# Designing a nanobody against a peroxiredoxin

The target was a thioredoxin-dependent peroxiredoxin from Verrucomicrobiota, a member of an enzyme family that reduces peroxides.

Target sequence: MKLAIAFIASFFTFASAHARTADEVSPLLIGQSVPKVDVSDESGTKQFLPSLLKGKHSVIVFYRGGWCPYCNTHLQELAEAESAFLELGYQIIAISPDSPEMLSSIEKDGELNYKLYSDSGLTATEAFGIDFNLSKATLLKYRGFGINLEKNSGGKNKDRLPVPAVFIVTPNNKIAFSYVNPDYKARVPGNLLLAAAKAIKEAN

The site centred on a helical stretch running from target Pro69 to Glu80, flanked by Leu112, Phe145, Ile147 and a loop containing Lys185. The binder was a nanobody, and both chains were numbered sequentially, without an antibody numbering scheme.

Starting design: EVQLVESGGGLVQAGGSLRLFCAASGFPVSKYDMAWLRQAPGKRREWVALIWPGGPTEYADSVKDRFTISRDNAKNTVSLQMNSLKPEDTAIYFCARFGSVPKNLWGQGTQVTVSS

Initially, binder Trp47 and Leu50 lay against target Pro69, while Trp52 covered Phe145 and Ile147. The third binding loop, CDR3, reached target Asn72, Leu75, Gln76 and Leu112. All structures and binding effects were predictions from computer-built interfaces, not measurements.

## 1. Ser100 to Pro

Given Ser100 to Pro, the variant was expected to fall short of the running best, still the starting design, in binding the target. This CDR3 serine had only grazed target Asn72, Ile106 and Asp109. With proline, the binder could not be placed reliably, perhaps because the ring restricted the loop's backbone.

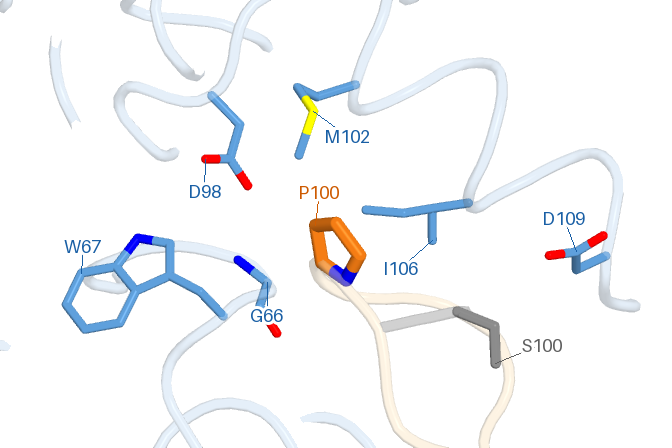
Ser100 to Pro laid onto the earlier pose near target Trp67, Ile106 and Asp109, with the old side chain gray, the new one orange and target residues blue. In every panel, a dashed line is a polar contact in that particular model; only those that persist from model to model count as bonds in the text.

## 2. Asn104 to Val

Predicted affinity after Asn104 to Val stood above that of the running best. The CDR3 asparagine had hydrogen-bonded to target Gln76. Valine packed against Asn72 and Gln76 and kept a hydrogen bond to Gln76 through the backbone. Binder Glu58 and Trp106 gained hydrogen bonds to target Tyr70 and Gln76, respectively, although salt bridges to target Glu80 and Lys185 were lost.

Even polar side chains have carbon stems, and these probably offered valine a useful surface. The edit was kept.

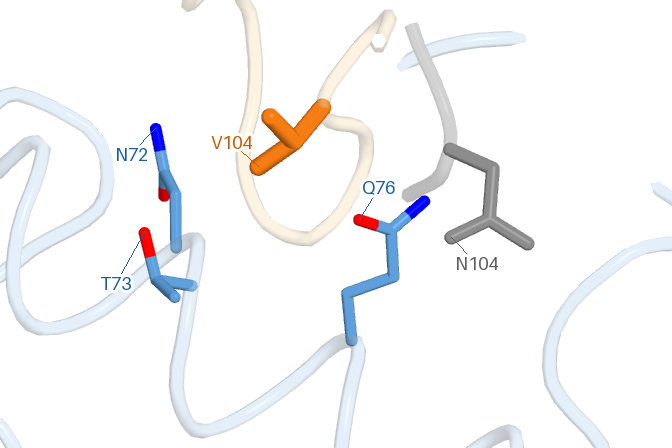
Asn104 to Val beside target Asn72, Thr73 and Gln76, with the old binder laid onto the new pose.

## 3. Val104 to Ile

Adding Val104 to Ile was predicted to make binding about the same. Isoleucine preserved the packing on target Asn72 and Gln76 and reached Thr73, but lacked the backbone hydrogen bond. Either branched, nonpolar side chain apparently suited this spot, and valine stayed.

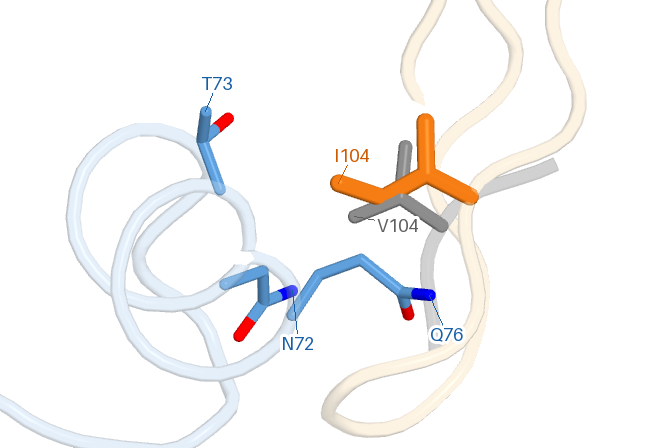
Val104 to Ile beside target Asn72, Thr73 and Gln76.

## 4. Glu58 to Ser, Phe98 to Tyr and Pro102 to Ile

With Glu58 to Ser, Phe98 to Tyr and Pro102 to Ile, the variant's predicted engagement with the target faded sharply. Glu58, in CDR2, had hydrogen-bonded to target Tyr70 and Tyr184 and paired with Lys185. In CDR3, Phe98 had rested on target Pro69, and Pro102 on Leu75 and Leu112. No dependable pose emerged, and no single edit could be blamed. All were discarded.

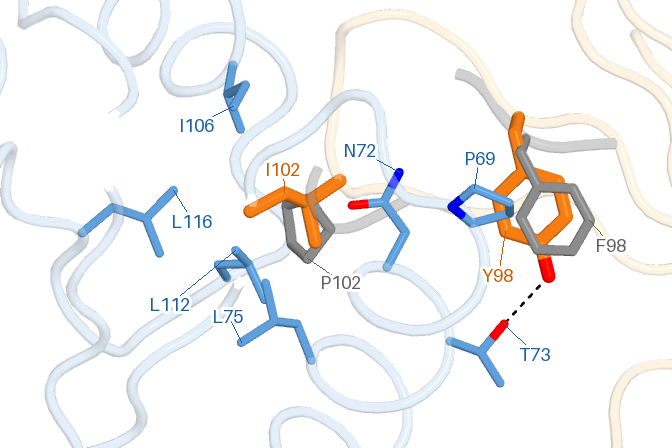
Pro102 to Ile and Phe98 to Tyr near target Pro69, Asn72, Leu75 and Leu112.

## 5. Val104 to Gln

Introduced into the binder, Val104 to Gln gave a predicted affinity that was severely compromised. Valine's fit against target Asn72 and Gln76 gave way to an uncertain binding arrangement. A long, flexible amide was presumably a poor substitute for a compact nonpolar group, so valine remained.

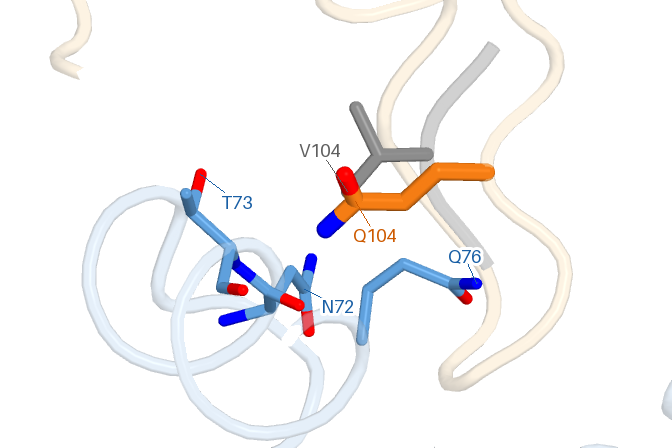
Val104 to Gln beside target Asn72, Thr73 and Gln76.

## 6. Val104 to Ser

Relative to the running best, Val104 to Ser seemed in the model to disfavor complex formation. Again the pose was unresolved, and the edit was dropped. Serine is small but lacks valine's methyl groups, suggesting that compactness alone was not enough against target Asn72 and Gln76.

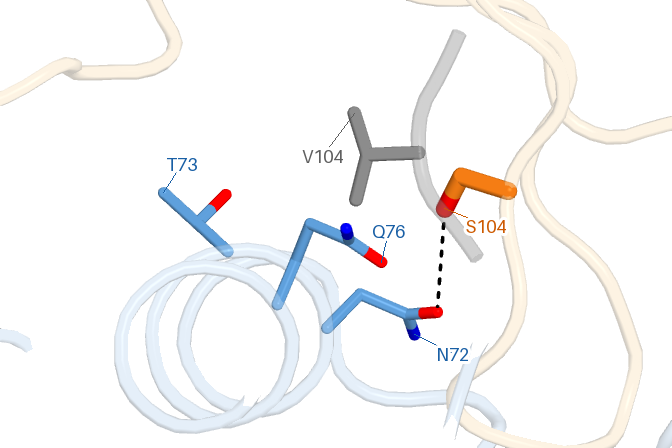
Val104 to Ser beside target Asn72, Thr73 and Gln76.

## 7. Asp33 to Asn

Given Asp33 to Asn, the variant was expected to roughly equal the running best in binding. Both CDR1 side chains merely brushed target Trp67 and Pro69, so the charge apparently mattered little. Elsewhere, binder Phe98 gained packing on target Asn72, while Glu58 lost its hydrogen bond to Tyr70 and Trp106 its bond to Gln76. Aspartate was retained.

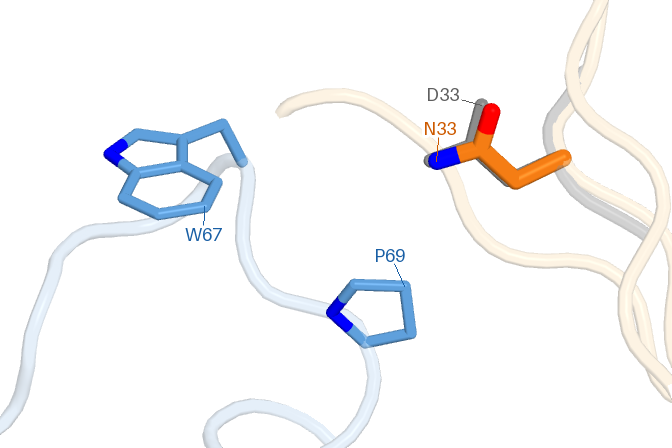
Asp33 to Asn near target Trp67 and Pro69.

## 8. Ser100 to Gly

Computed affinity after Ser100 to Gly stood above that of the running best. Neither residue made much contact, but the pose shifted. Binder Asp33 settled on target Pro69, Val101 on Asp109 and Lys103 on Asn72. Meanwhile, Pro102 left target Leu75 and Leu112, and Val104 lost its backbone hydrogen bond.

These exchanges did not clearly explain the gain. Glycine permits backbone angles that proline forbids, so the two results at this position suggested that the loop benefited from freedom. Gly100 was carried forward.

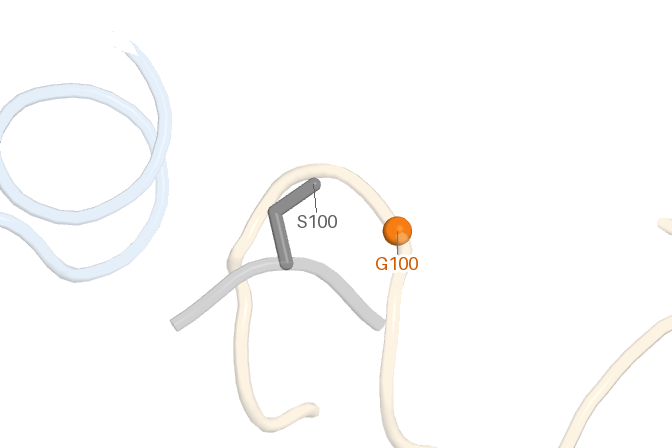
Ser100 to Gly, with the old binder laid onto the new pose and no target residue close enough to be drawn.

## 9. Trp52 to Val, Tyr59 to Asp and Val104 to Asn

Adding Trp52 to Val, Tyr59 to Asp and Val104 to Asn was predicted to make binding much weaker. In CDR2, Trp52 had spanned target Pro69, Phe145 and Ile147, and Tyr59 had formed a backbone hydrogen bond with Lys185. Val104 had packed on target Asn72.

The rejected variant had no well-defined placement. Losing tryptophan's broad ring was a plausible cause, but the edits were not separated, and Asn104 had already fared worse than valine.

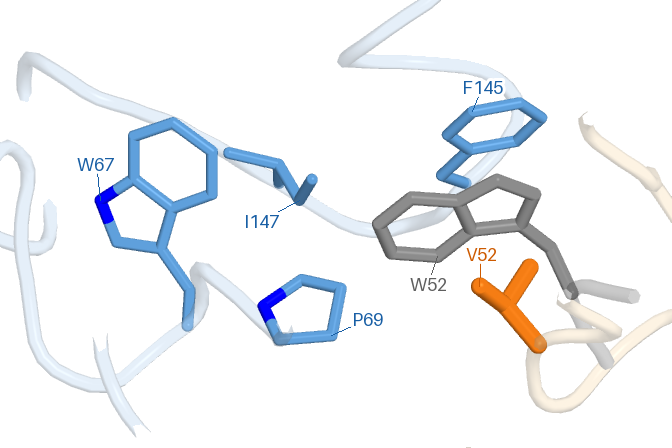
Trp52 to Val near target Trp67, Pro69, Phe145 and Ile147.

## 10. Glu58 to Thr and Pro102 to Ile

With Glu58 to Thr and Pro102 to Ile, the variant's modelled engagement with the target fell steeply. Threonine made no lasting contact where glutamate had hydrogen-bonded to target Tyr70 and Tyr184. Isoleucine packed on target Leu75, Ile106 and Leu112, whereas proline had only skimmed Asp109. However, the pose moved, and binder Arg44, Lys103 and Trp106 lost contacts.

New hydrophobic packing thus did not guarantee a better design. Either edit could have been responsible, and neither was kept.

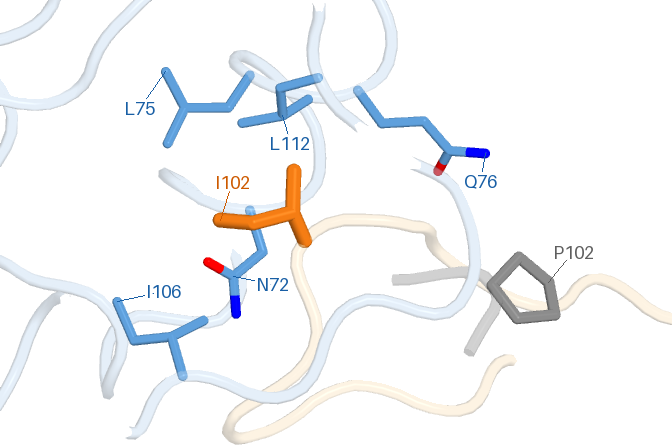
Pro102 to Ile near target Leu75, Ile106 and Leu112, with the old binder laid onto the new pose.

## 11. Val104 to Ser

Introduced into the binder that now carried Gly100, Val104 to Ser gave a predicted affinity that was badly compromised. Valine had still packed on target Asn72, whereas the serine variant found no convincing pose. The apparent preference for a nonpolar side chain had survived the loop change, and valine stayed.

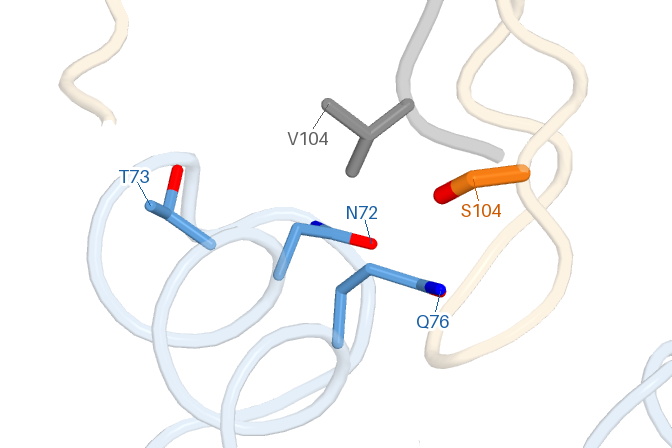
Val104 to Ser near target Asn72, Thr73 and Gln76.

## 12. Pro102 to Ala

Relative to the running best, Pro102 to Ala was predicted to favor complex formation. Proline had scarcely reached target Asp109. Alanine packed on Leu75, Gln76 and Leu112 and made a backbone hydrogen bond to Asn72. Binder Gly100 and Val104 gained backbone hydrogen bonds to target Asn72 and Gln76, respectively, and Val101 moved from Asp109 to Leu116.

Replacing proline frees a backbone NH and loosens the chain, which probably let CDR3 settle against the helix. Ala102 was adopted.

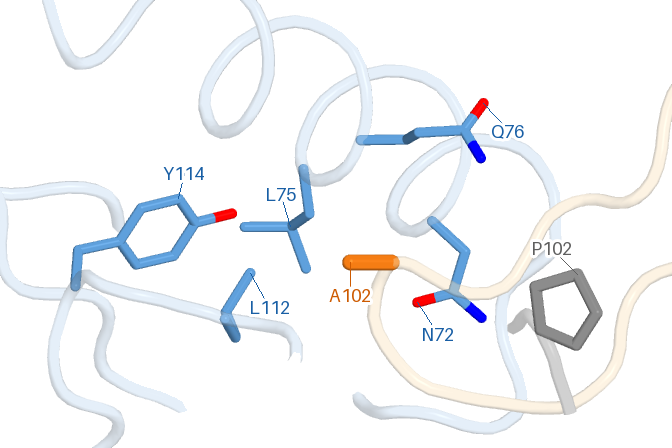
Pro102 to Ala among target Asn72, Leu75, Gln76 and Leu112, with the old binder laid onto the new pose.

## 13. Tyr32 to Phe and Val101 to Gln

Given Tyr32 to Phe and Val101 to Gln, the variant was expected to fall far short of the running best in binding. Position 32, in CDR1, made no persistent contact either way. Val101 had packed on target Gly66, Ile106 and Leu116. Glutamine instead lay against Asp109, with a backbone hydrogen bond to Asn72, while binder Gly100 lost its own bond to Asn72.

Leaving that hydrophobic patch may have been costly, although the glutamine edit was not tested alone. The pair was dropped.

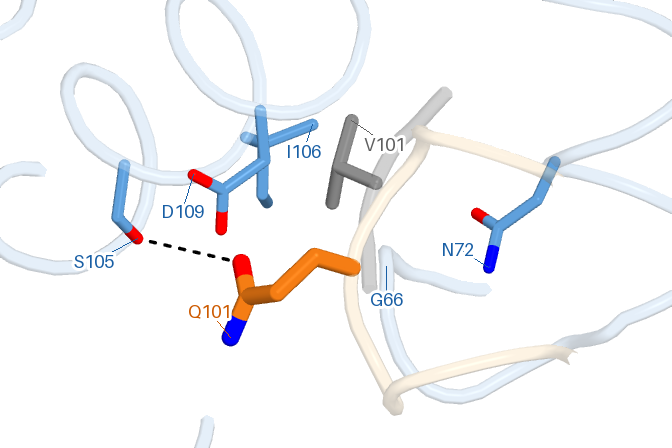
Val101 to Gln near target Gly66, Asn72, Ile106 and Asp109, with the old binder laid onto the new pose.

## 14. Tyr32 to Phe and Asp33 to Ser

Predicted affinity after Tyr32 to Phe and Asp33 to Ser stood above that of the running best. Phe32 remained without a steady partner, and serine touched target Pro69 more lightly than aspartate had. Binder Trp52, however, gained packing on target Trp67, Pro69 and Ile147.

The smaller serine might have made room for tryptophan, but neither edit could be credited alone. Both were kept. Phe32 was evidently tolerable here, which pointed further toward Gln101 as the previous variant's problem.

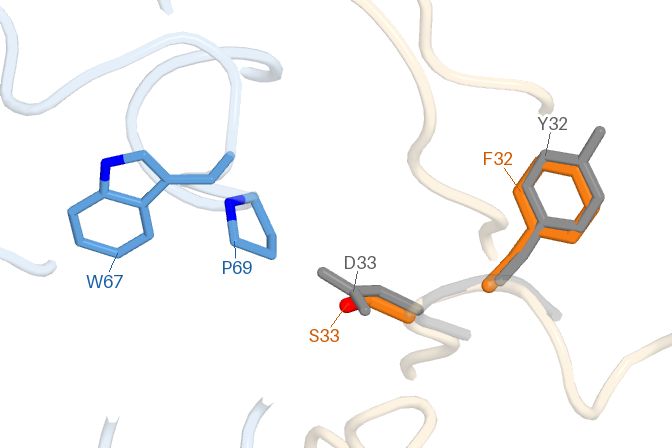
Asp33 to Ser and Tyr32 to Phe near target Trp67 and Pro69.

## 15. Pro28 to Thr, Val101 to Tyr and Lys103 to Asn

Adding Pro28 to Thr, Val101 to Tyr and Lys103 to Asn was predicted to make binding tighter. Position 28, in CDR1, had no stable contact before or after. Tyr101 kept valine's packing on target Ile106 and Leu116 and extended it to Tyr63, Gly66 and Leu103. It also hydrogen-bonded to Asp98, and exchanged backbone bonds with Glu107 and Asp109 for ones with Gly66 and Asn72. Asn103 gave up lysine's salt bridge to target Glu107 and only grazed Glu111.

An aromatic ring with a polar tip seemed well matched to a hydrophobic pocket containing an aspartate, though its contribution was not isolated. All three edits were carried forward.

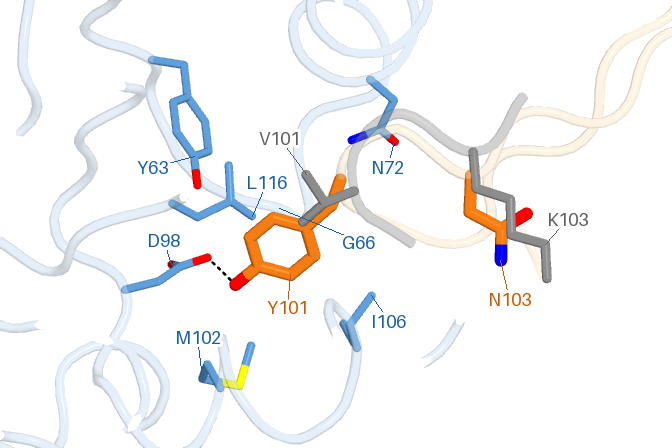
Val101 to Tyr and Lys103 to Asn near target Tyr63, Gly66, Asp98, Ile106 and Leu116.

## 16. Phe98 to Met

With Phe98 to Met, the variant's predicted engagement with the target remained about steady. Methionine preserved phenylalanine's packing on target Pro69 and Thr73 but lost Asn72. Nonpolar bulk apparently sufficed without a ring, and phenylalanine was retained.

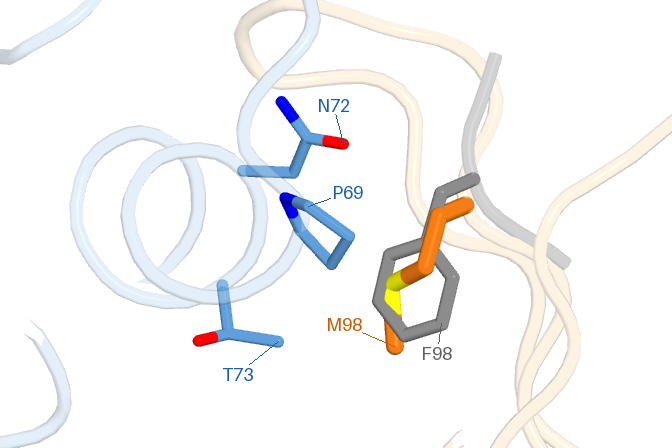
Phe98 to Met beside target Pro69, Asn72 and Thr73.

## What the predictions favored

The overall best was variant 15, which had a confidently modelled interface and was predicted to bind far better than the start. It carried Thr28, Phe32, Ser33, Gly100, Tyr101, Ala102, Asn103 and Val104.

Final design: EVQLVESGGGLVQAGGSLRLFCAASGFTVSKFSMAWLRQAPGKRREWVALIWPGGPTEYADSVKDRFTISRDNAKNTVSLQMNSLKPEDTAIYFCARFGGYANVLWGQGTQVTVSS

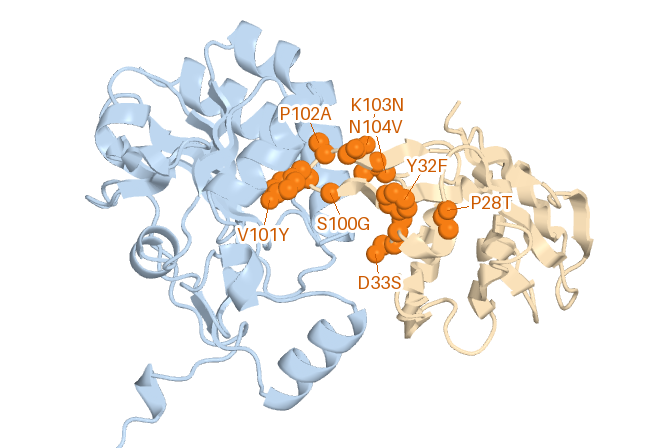
The whole final complex, with the target pale blue, the binder pale orange and side chains that differ from the start shown as orange spheres.

The predictions favored nonpolar cover over target Pro69, Tyr70 and Thr73, shared among binder Trp47, Leu50 and either phenylalanine or methionine at 98. Binder Trp52 extended that cover to target Phe145 and Ile147, while Glu58 hydrogen-bonded to Tyr70 and Trp106 to Gln76.

In CDR3, the models preferred flexible glycine at 100, small alanine at 102 against target Leu75 and Leu112, and valine or isoleucine at 104 against Asn72 and Gln76. The best design also placed Tyr101 between target Tyr63, Ile106 and Leu116, within hydrogen-bonding reach of Asp98.

The clearest binder features to avoid were proline at 100 or 102 and the polar side chains tried at 104. On evidence from combined edits only, the predictions also argued against shrinking Trp52 or Glu58, and against placing glutamine at 101 or isoleucine at 102.